The target is a GvpL/GvpF family gas vesicle protein from Streptomyces, or possibly one domain of it.

Target sequence: MTEVITYAYAVARDTDGVLEAELSGLPGVADAPVHLVHTRHCDDEVAAASPVPAQDFQEAALRTHLEDLDWLESVARAHHRVIEALAARTTVLPLRLATVVAA

Starting minibinder sequence: SSYAEILENLYERFDLETPEGQRLLFYTIGSLIAFREGDDESFYEYVSEMERIIAEVSSREIAESFRALLRRIREGGLSAREAGKAFREWLRSL

Predicted complex (target, then binder):
Amino acid sequence: MTEVITYAYAVARDTDGVLEAELSGLPGVADAPVHLVHTRHCDDEVAAASPVPAQDFQEAALRTHLEDLDWLESVARAHHRVIEALAARTTVLPLRLATVVAA
Amino acid sequence: SSYAEILENLYERFDLETPEGQRLLFYTIGSLIAFREGDDESFYEYVSEMERIIAEVSSREIAESFRALLRRIREGGLSAREAGKAFREWLRSL
């Protein structure tokens, strides 16, 4: 069984409720779907995130992968793609490359 | 001594909490790959964008310093690993 953790791209404001549709079909990191998670801070604040394999994205794995330029490029491209899609619609606060939440 | 250190220094030296700053990160990685592959066209496209972003999010003086670094990498015939090391050292000197 493959354990997943959460890769977080950015925090954004979805006042119009349209960001989910804009992200529909957009491939994220590890070719994963991109979802919105509402934060507890305000009703229209969302985080864009993807489920990713813990095996590849847990802290120890990240330390190894950050030395692999091809891996970095694939993650950075997906990270960039999601941020660009959000920024076309709203104000975006990008998170650091390879920000993950276990649990 | 690694790509992780380049990323850390980018976050320390530049404001990457904007979409424009994130482009600097992405283009940096792309330029290193293009240099490794000998893809001169992509390399110069990426570094031209990096110079523009550095001038915008930092200063023209730092952007000109970056341009000087690129000339030294080209004239020295450095490998991708050597170029990455030189770029890391440049970031540290800021």

All structures and effects on binding described here came from computation, not from experiment.

The first design carried Q22H, and its predicted effect was negative. In the binder's second helix, Gln22 had rested against the target's Ile83 and Pro94. Histidine turned instead to the target's His79 and His80, while binder Ala4 lost contact with target Leu66. The rigid ring may have fitted the original site less well than the flexible glutamine.

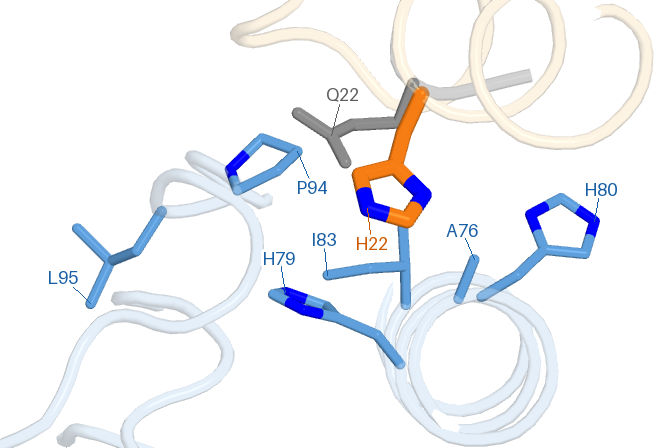
Q22H is shown with the old side chain in gray, the new one in orange and target residues, including His79, His80, Ile83 and Pro94, in blue. Throughout, dashed lines are the polar contacts of just the one model drawn; some don't hold up in repeat predictions, and the text doesn't count them.

With L25F, also in the second helix, the binder was much less likely to bind, by the model. Phenylalanine kept leucine's contact with target Leu97 and reached Ala76 too. In the first helix, however, binder Leu7 gained a contact while Tyr3 and Ala4 lost some, and Glu8 lost its salt bridge to target Arg96. The extra bulk may have shifted that helix.

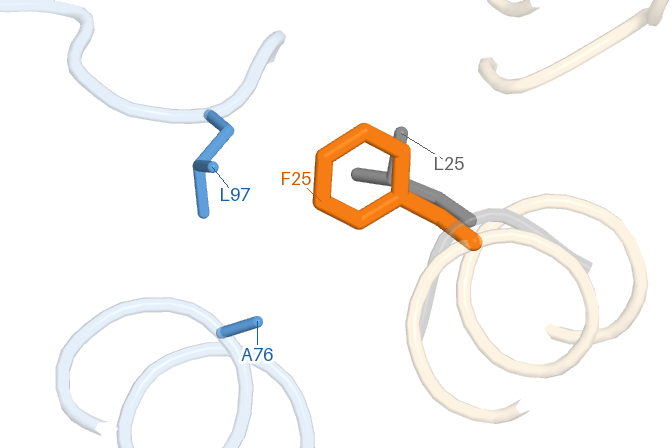
L25F is shown beside the target's Ala76 and Leu97.

The next design combined Y3F, E8V and Q22L, with a strongly negative predicted effect. The model could not place this binder reliably, so its contacts were unknown. All three substitutions removed polar groups from interface residues, including the charge that paired with target Arg96, but their separate effects could not be read from this design.

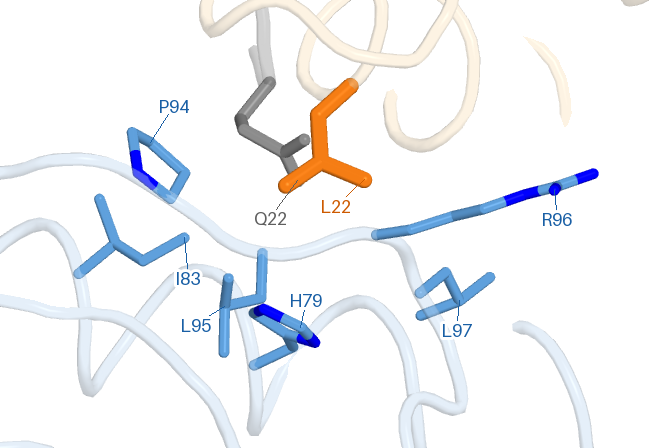
Q22L is shown with target residues including His79, Ile83 and Pro94.

A4L, near the start of the first helix, made predicted binding less likely. Leucine touched target Leu66 just as alanine had, so the larger side chain found no new partner. Meanwhile binder Tyr3 left target Leu72 and the Glu8 salt bridge disappeared, again suggesting that added bulk had disturbed the helix's seating.

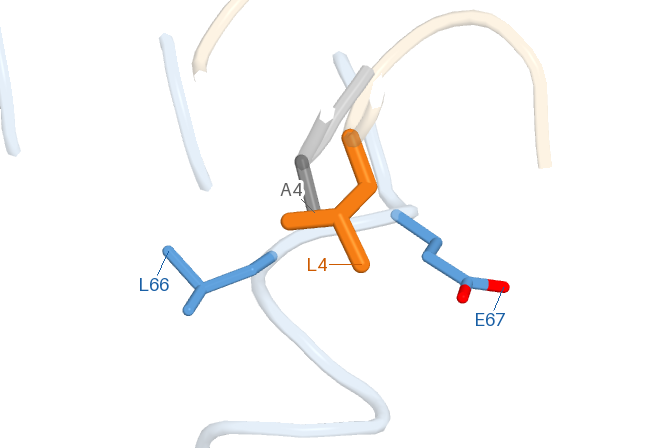
A4L is shown next to the target's Leu66 and Glu67.

For E8I, the predicted effect was large and negative, and no dependable model of the complex emerged. Isoleucine has no charge with which to replace the salt bridge between binder Glu8 and target Arg96. Because this substitution came alone, it suggested that the charge pair helped to position the first helix.

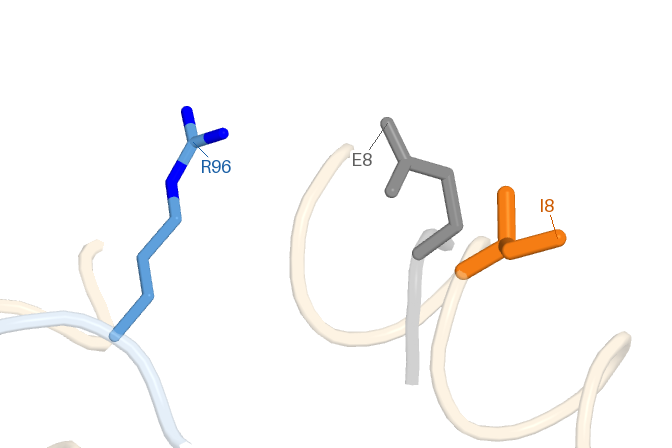
E8I is shown with the target's Arg96.

Y3R, T18V and L25M together left the binder far less likely to bind, by the model, and its placement was uncertain. Binder Tyr3 had lain against target Glu67, Leu69 and Leu72, Leu25 had met Leu97, and the loop residue Thr18 had only grazed Pro94. Arginine might have suited the target leucines poorly, but the loss could not be assigned to one substitution.

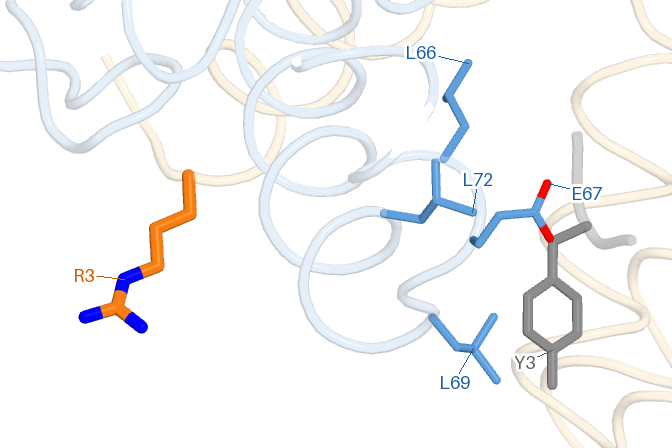
Y3R, laid onto the earlier design's pose, is shown near the target's Leu66, Glu67, Leu69 and Leu72.

Another design brought in L7K, P19R and Q22E, and the predicted effect was sharply negative. It too lacked a trustworthy bound arrangement. Binder Leu7 had touched target Leu72, while Pro19 and Gln22 had covered a patch around target Ile83 and Pro94. Each substitution put a charge where the partners were nonpolar, a plausible cost because charged groups resist losing their surrounding water.

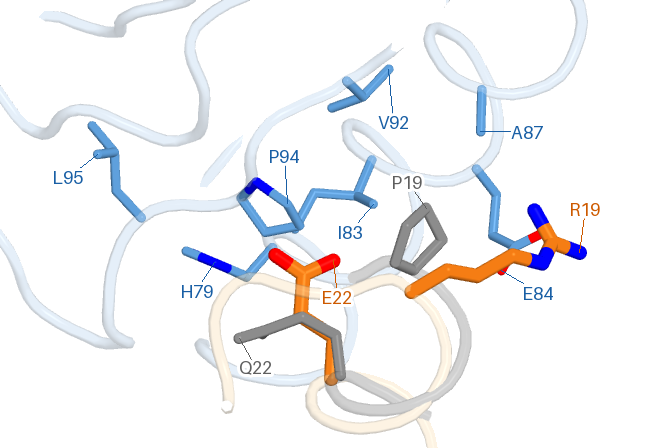
P19R and Q22E, laid onto the earlier design's pose, are shown near target residues including Ile83, Ala87 and Pro94.

The combination of Y3A, L7V and R23Q was much less likely to bind in the model. Ala3 no longer reached target Leu72, and Val7 only brushed it. Gln23 kept arginine's contact with target His80 but lost the salt bridge to Glu84. A new backbone hydrogen bond from binder Ala4 to target Leu66 apparently could not offset the thinner packing and missing charge pair.

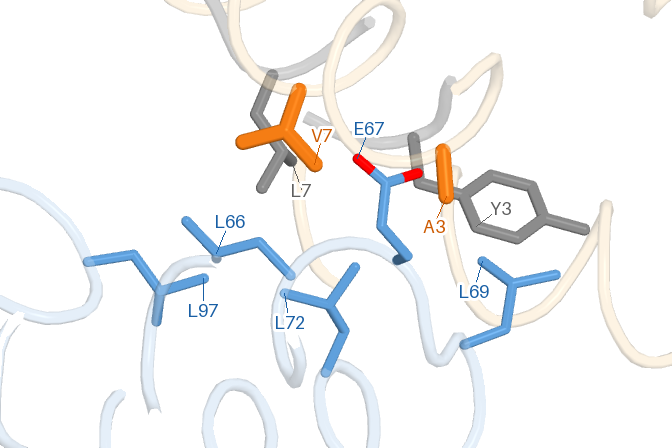
Y3A and L7V are shown with target residues including Glu67, Leu69 and Leu72.

E8Y had a strongly negative predicted effect. Tyrosine made no lasting contact with the target, so nothing replaced the salt bridge to Arg96. Binder Tyr3 also lost target Leu72, and binder Pro19 lost Ile83 and Ala87. Neither an aliphatic nor an aromatic side chain had stood in for Glu8, which pointed to its charge as the useful feature.

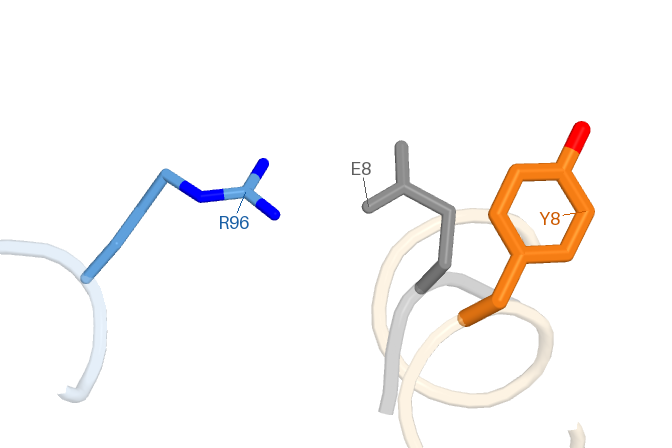
E8Y is shown with the target's Arg96.

E17V, in the loop between the first two helices, made the binder far less likely to bind, by the model. Glutamate had lain against target Leu93, whereas valine only skimmed Leu93 and Pro94, and binder Tyr3 lost target Leu72. Even a charged residue can pack through the carbon part of its side chain, and valine was perhaps too short to do the same.

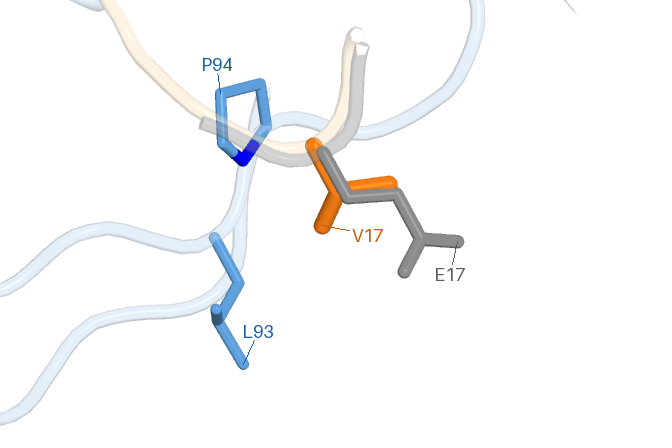
E17V is shown beside the target's Leu93 and Pro94.

When Y3F was tested alone, its predicted effect was large and negative. Phenylalanine kept the contacts with target Glu67 and Leu69 but not Leu72, and binder Ala4 and Pro19 also lost contacts. Only a hydroxyl group had been removed. It had no identified hydrogen bond, so the contacts did not fully explain the size of the loss.

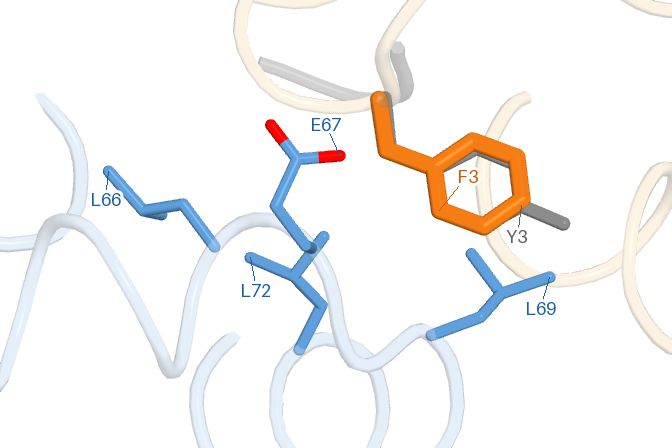
Y3F is shown with the target's Leu66, Glu67, Leu69 and Leu72.

The next design introduced L16M, G30L and Y46N, and the predicted effect was positive. In the loop, Met16 grazed target Pro94 as leucine had. Leu30 lightly touched target Glu73 and Arg77, where glycine had made no stable contact, and position 46 in the third helix remained out of contact. Binder Tyr3 lost target Leu72 and Ala4 lost Leu66, so the contacts offered little explanation. Replacing glycine may have steadied the second helix, but no substitution was tested separately. All three were carried forward in what became the best design so far.

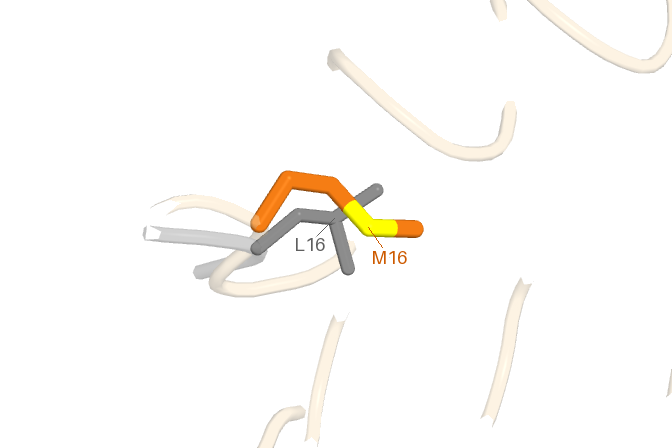
L16M is shown, with no target residue close enough to be drawn.

Adding E17R, F26R and L30H to that design made it much less likely to bind, by the model. Arg17 still met target Leu93, and Arg26 kept phenylalanine's partners, Ala76, Arg77 and His80. His30 formed a hydrogen bond to target Glu73, and the backbone at the binder's start formed others to Glu67. However, binder Pro19 lost its packing on target Ile83 and Ala87, and binder Gln22 lost a hydrogen bond it had by then formed with target His79. Swapping an aromatic ring for a positive charge beside target Arg77 was one possible cause.

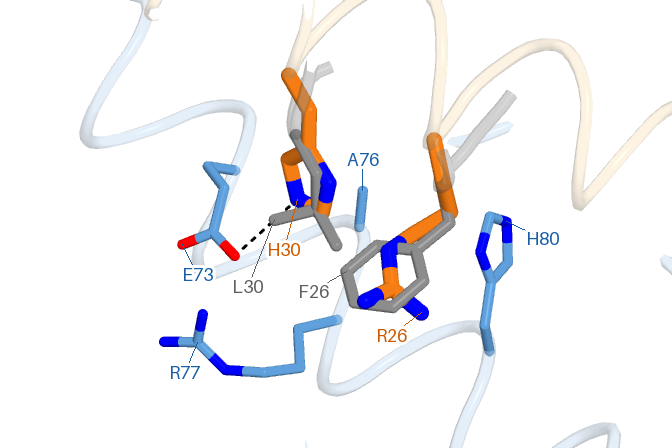
F26R and L30H are shown with the target's Glu73, Ala76, Arg77 and His80.

The predicted effect of L7Y was negative. Tyrosine sat against target Leu72 as leucine had, and no other contact changed to account for the result. A compact aliphatic side chain may simply have matched this nonpolar spot better than a broad ring with a polar tip.

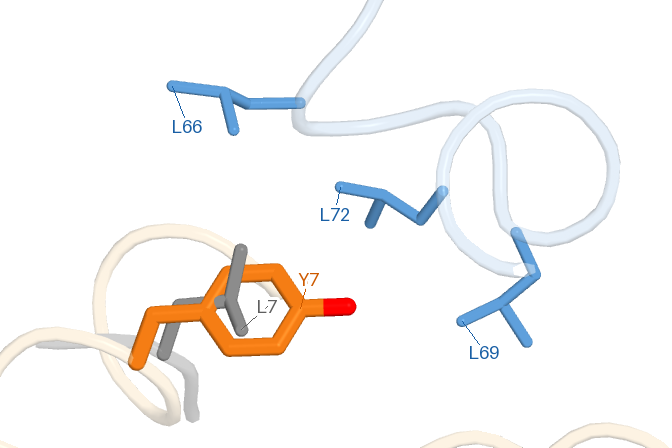
L7Y is shown near the target's Leu66, Leu69 and Leu72.

I33V, in the second helix, made the binder more likely to bind, by the model. Valine, one carbon smaller, kept both of isoleucine's target partners, Leu69 and Glu73. Binder Tyr3 regained target Leu72, Ile29 gained Ala76 and Arg36 gained Leu69. Toward the helix's other end, binder Pro19 and Gln22 lost target Ile83, and Arg23 lost His80. The smaller side chain may have let the helix settle closer around target Leu69. With Val33 retained, this became the best design so far.

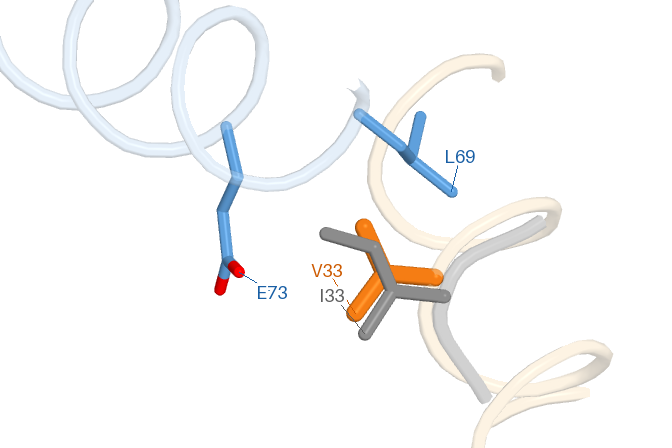
I33V is shown against the target's Leu69 and Glu73.

For E17Y, the predicted effect was about neutral. Tyrosine left target Leu93 for Leu95 and Arg96, and binder Leu25 picked up a contact with target Leu97. Compared with the earlier valine, this suggested that the loop position needed reach more than a negative charge. The best design so far kept Glu17.

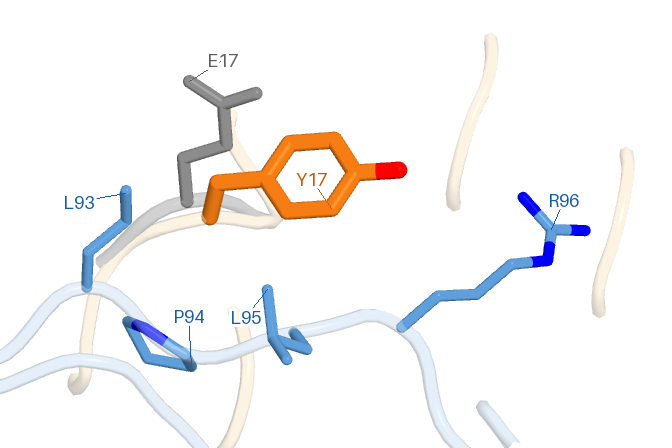
E17Y is shown alongside the target's Leu93, Pro94, Leu95 and Arg96.

A design with E8V, R36L and Y44E had a strongly negative predicted effect. Val8 lost the salt bridge to target Arg96, while Leu36 lost the one to Asp70 and only brushed Leu69. Position 44 made no stable target contact before or after. Binder Ile29 and Leu30 gained packing, but Ser2 and Tyr3 lost hydrogen bonds to target Glu67. Since replacing Glu8 alone had already been costly, the share due to R36L remained unclear.

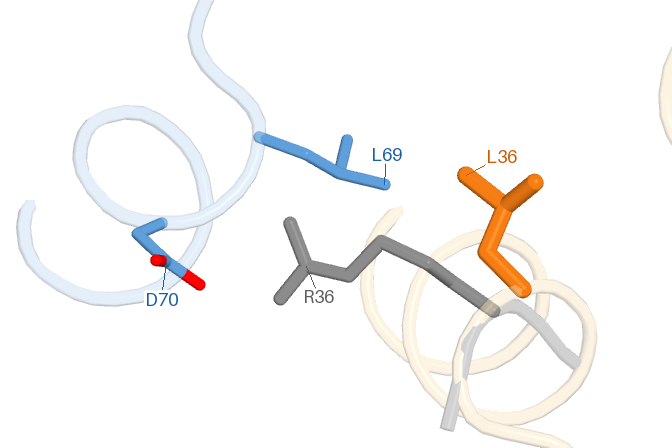
R36L is shown with the target's Leu69 and Asp70.

With A4G, I29V and L32I, the binder was about as likely to bind as the best design so far, by the model. Gly4 made a backbone hydrogen bond to target Glu67, which alanine had only grazed. Val29 kept target Ala76 and added Leu72, and Ile32 kept Leu69. Binder Leu7 moved from target Leu72 to Leu97, while binder Glu37 came near the like-charged target Glu73. Small gains and costs may have cancelled, and these substitutions were not kept.

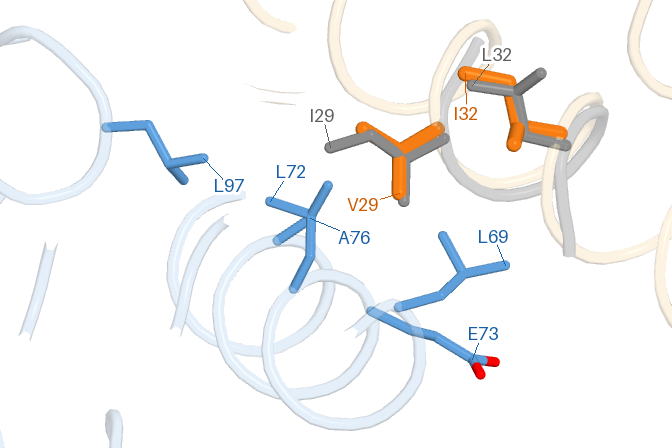
I29V and L32I are shown with target residues including Leu69, Leu72 and Ala76.

The best design overall carried L16M, G30L, I33V and Y46N. By the model, it was far more likely to bind than the starting design, and its interface was predicted with confidence.

Final sequence: SSYAEILENLYERFDMETPEGQRLLFYTILSLVAFREGDDESFYENVSEMERIIAEVSSREIAESFRALLRRIREGGLSAREAGKAFREWLRSL

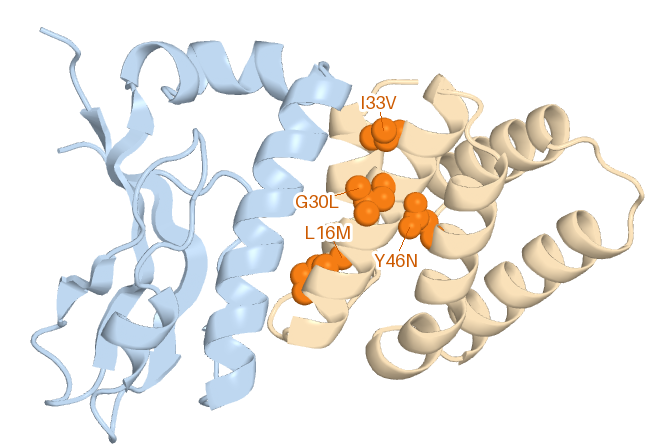
The whole final complex is shown with the target in pale blue, the binder in pale orange and the side chains that differ from the start as orange spheres.

For this target, the predictions favor closely fitted nonpolar side chains along the helical surface around Leu69, Leu72 and Ala76. The binder supplied Tyr3, Leu7, Ile29, Leu32 and Val33 there. Tyrosine was preferred to phenylalanine at position 3, leucine to tyrosine at 7, and valine to isoleucine at 33. Binder Phe26 covered target Ala76, Arg77 and His80, although its role was never tested alone.

Around this core, the predictions favor complementary polar groups. The clearest case was binder Glu8 opposite target Arg96. Binder Arg23 and Arg36 paired with target Glu84 and Asp70, but were changed only in combinations. Hydrogen bonds joined binder Ser2 and Tyr3 to target Glu67, Tyr11 to the backbone of target Leu97, and Gln22 to target His79. Position 17 seemed to need a side chain long enough to reach the target's stretch from Leu93 to Arg96.

The predictions argue against removing the charge of Glu8, adding bulk at binder positions 4, 7 or 25, or putting histidine at 22. More tentatively, they argue against placing charges on the target's nonpolar patches. Binder Glu37 remained close to the like-charged target Asp70, a possible liability that went untested.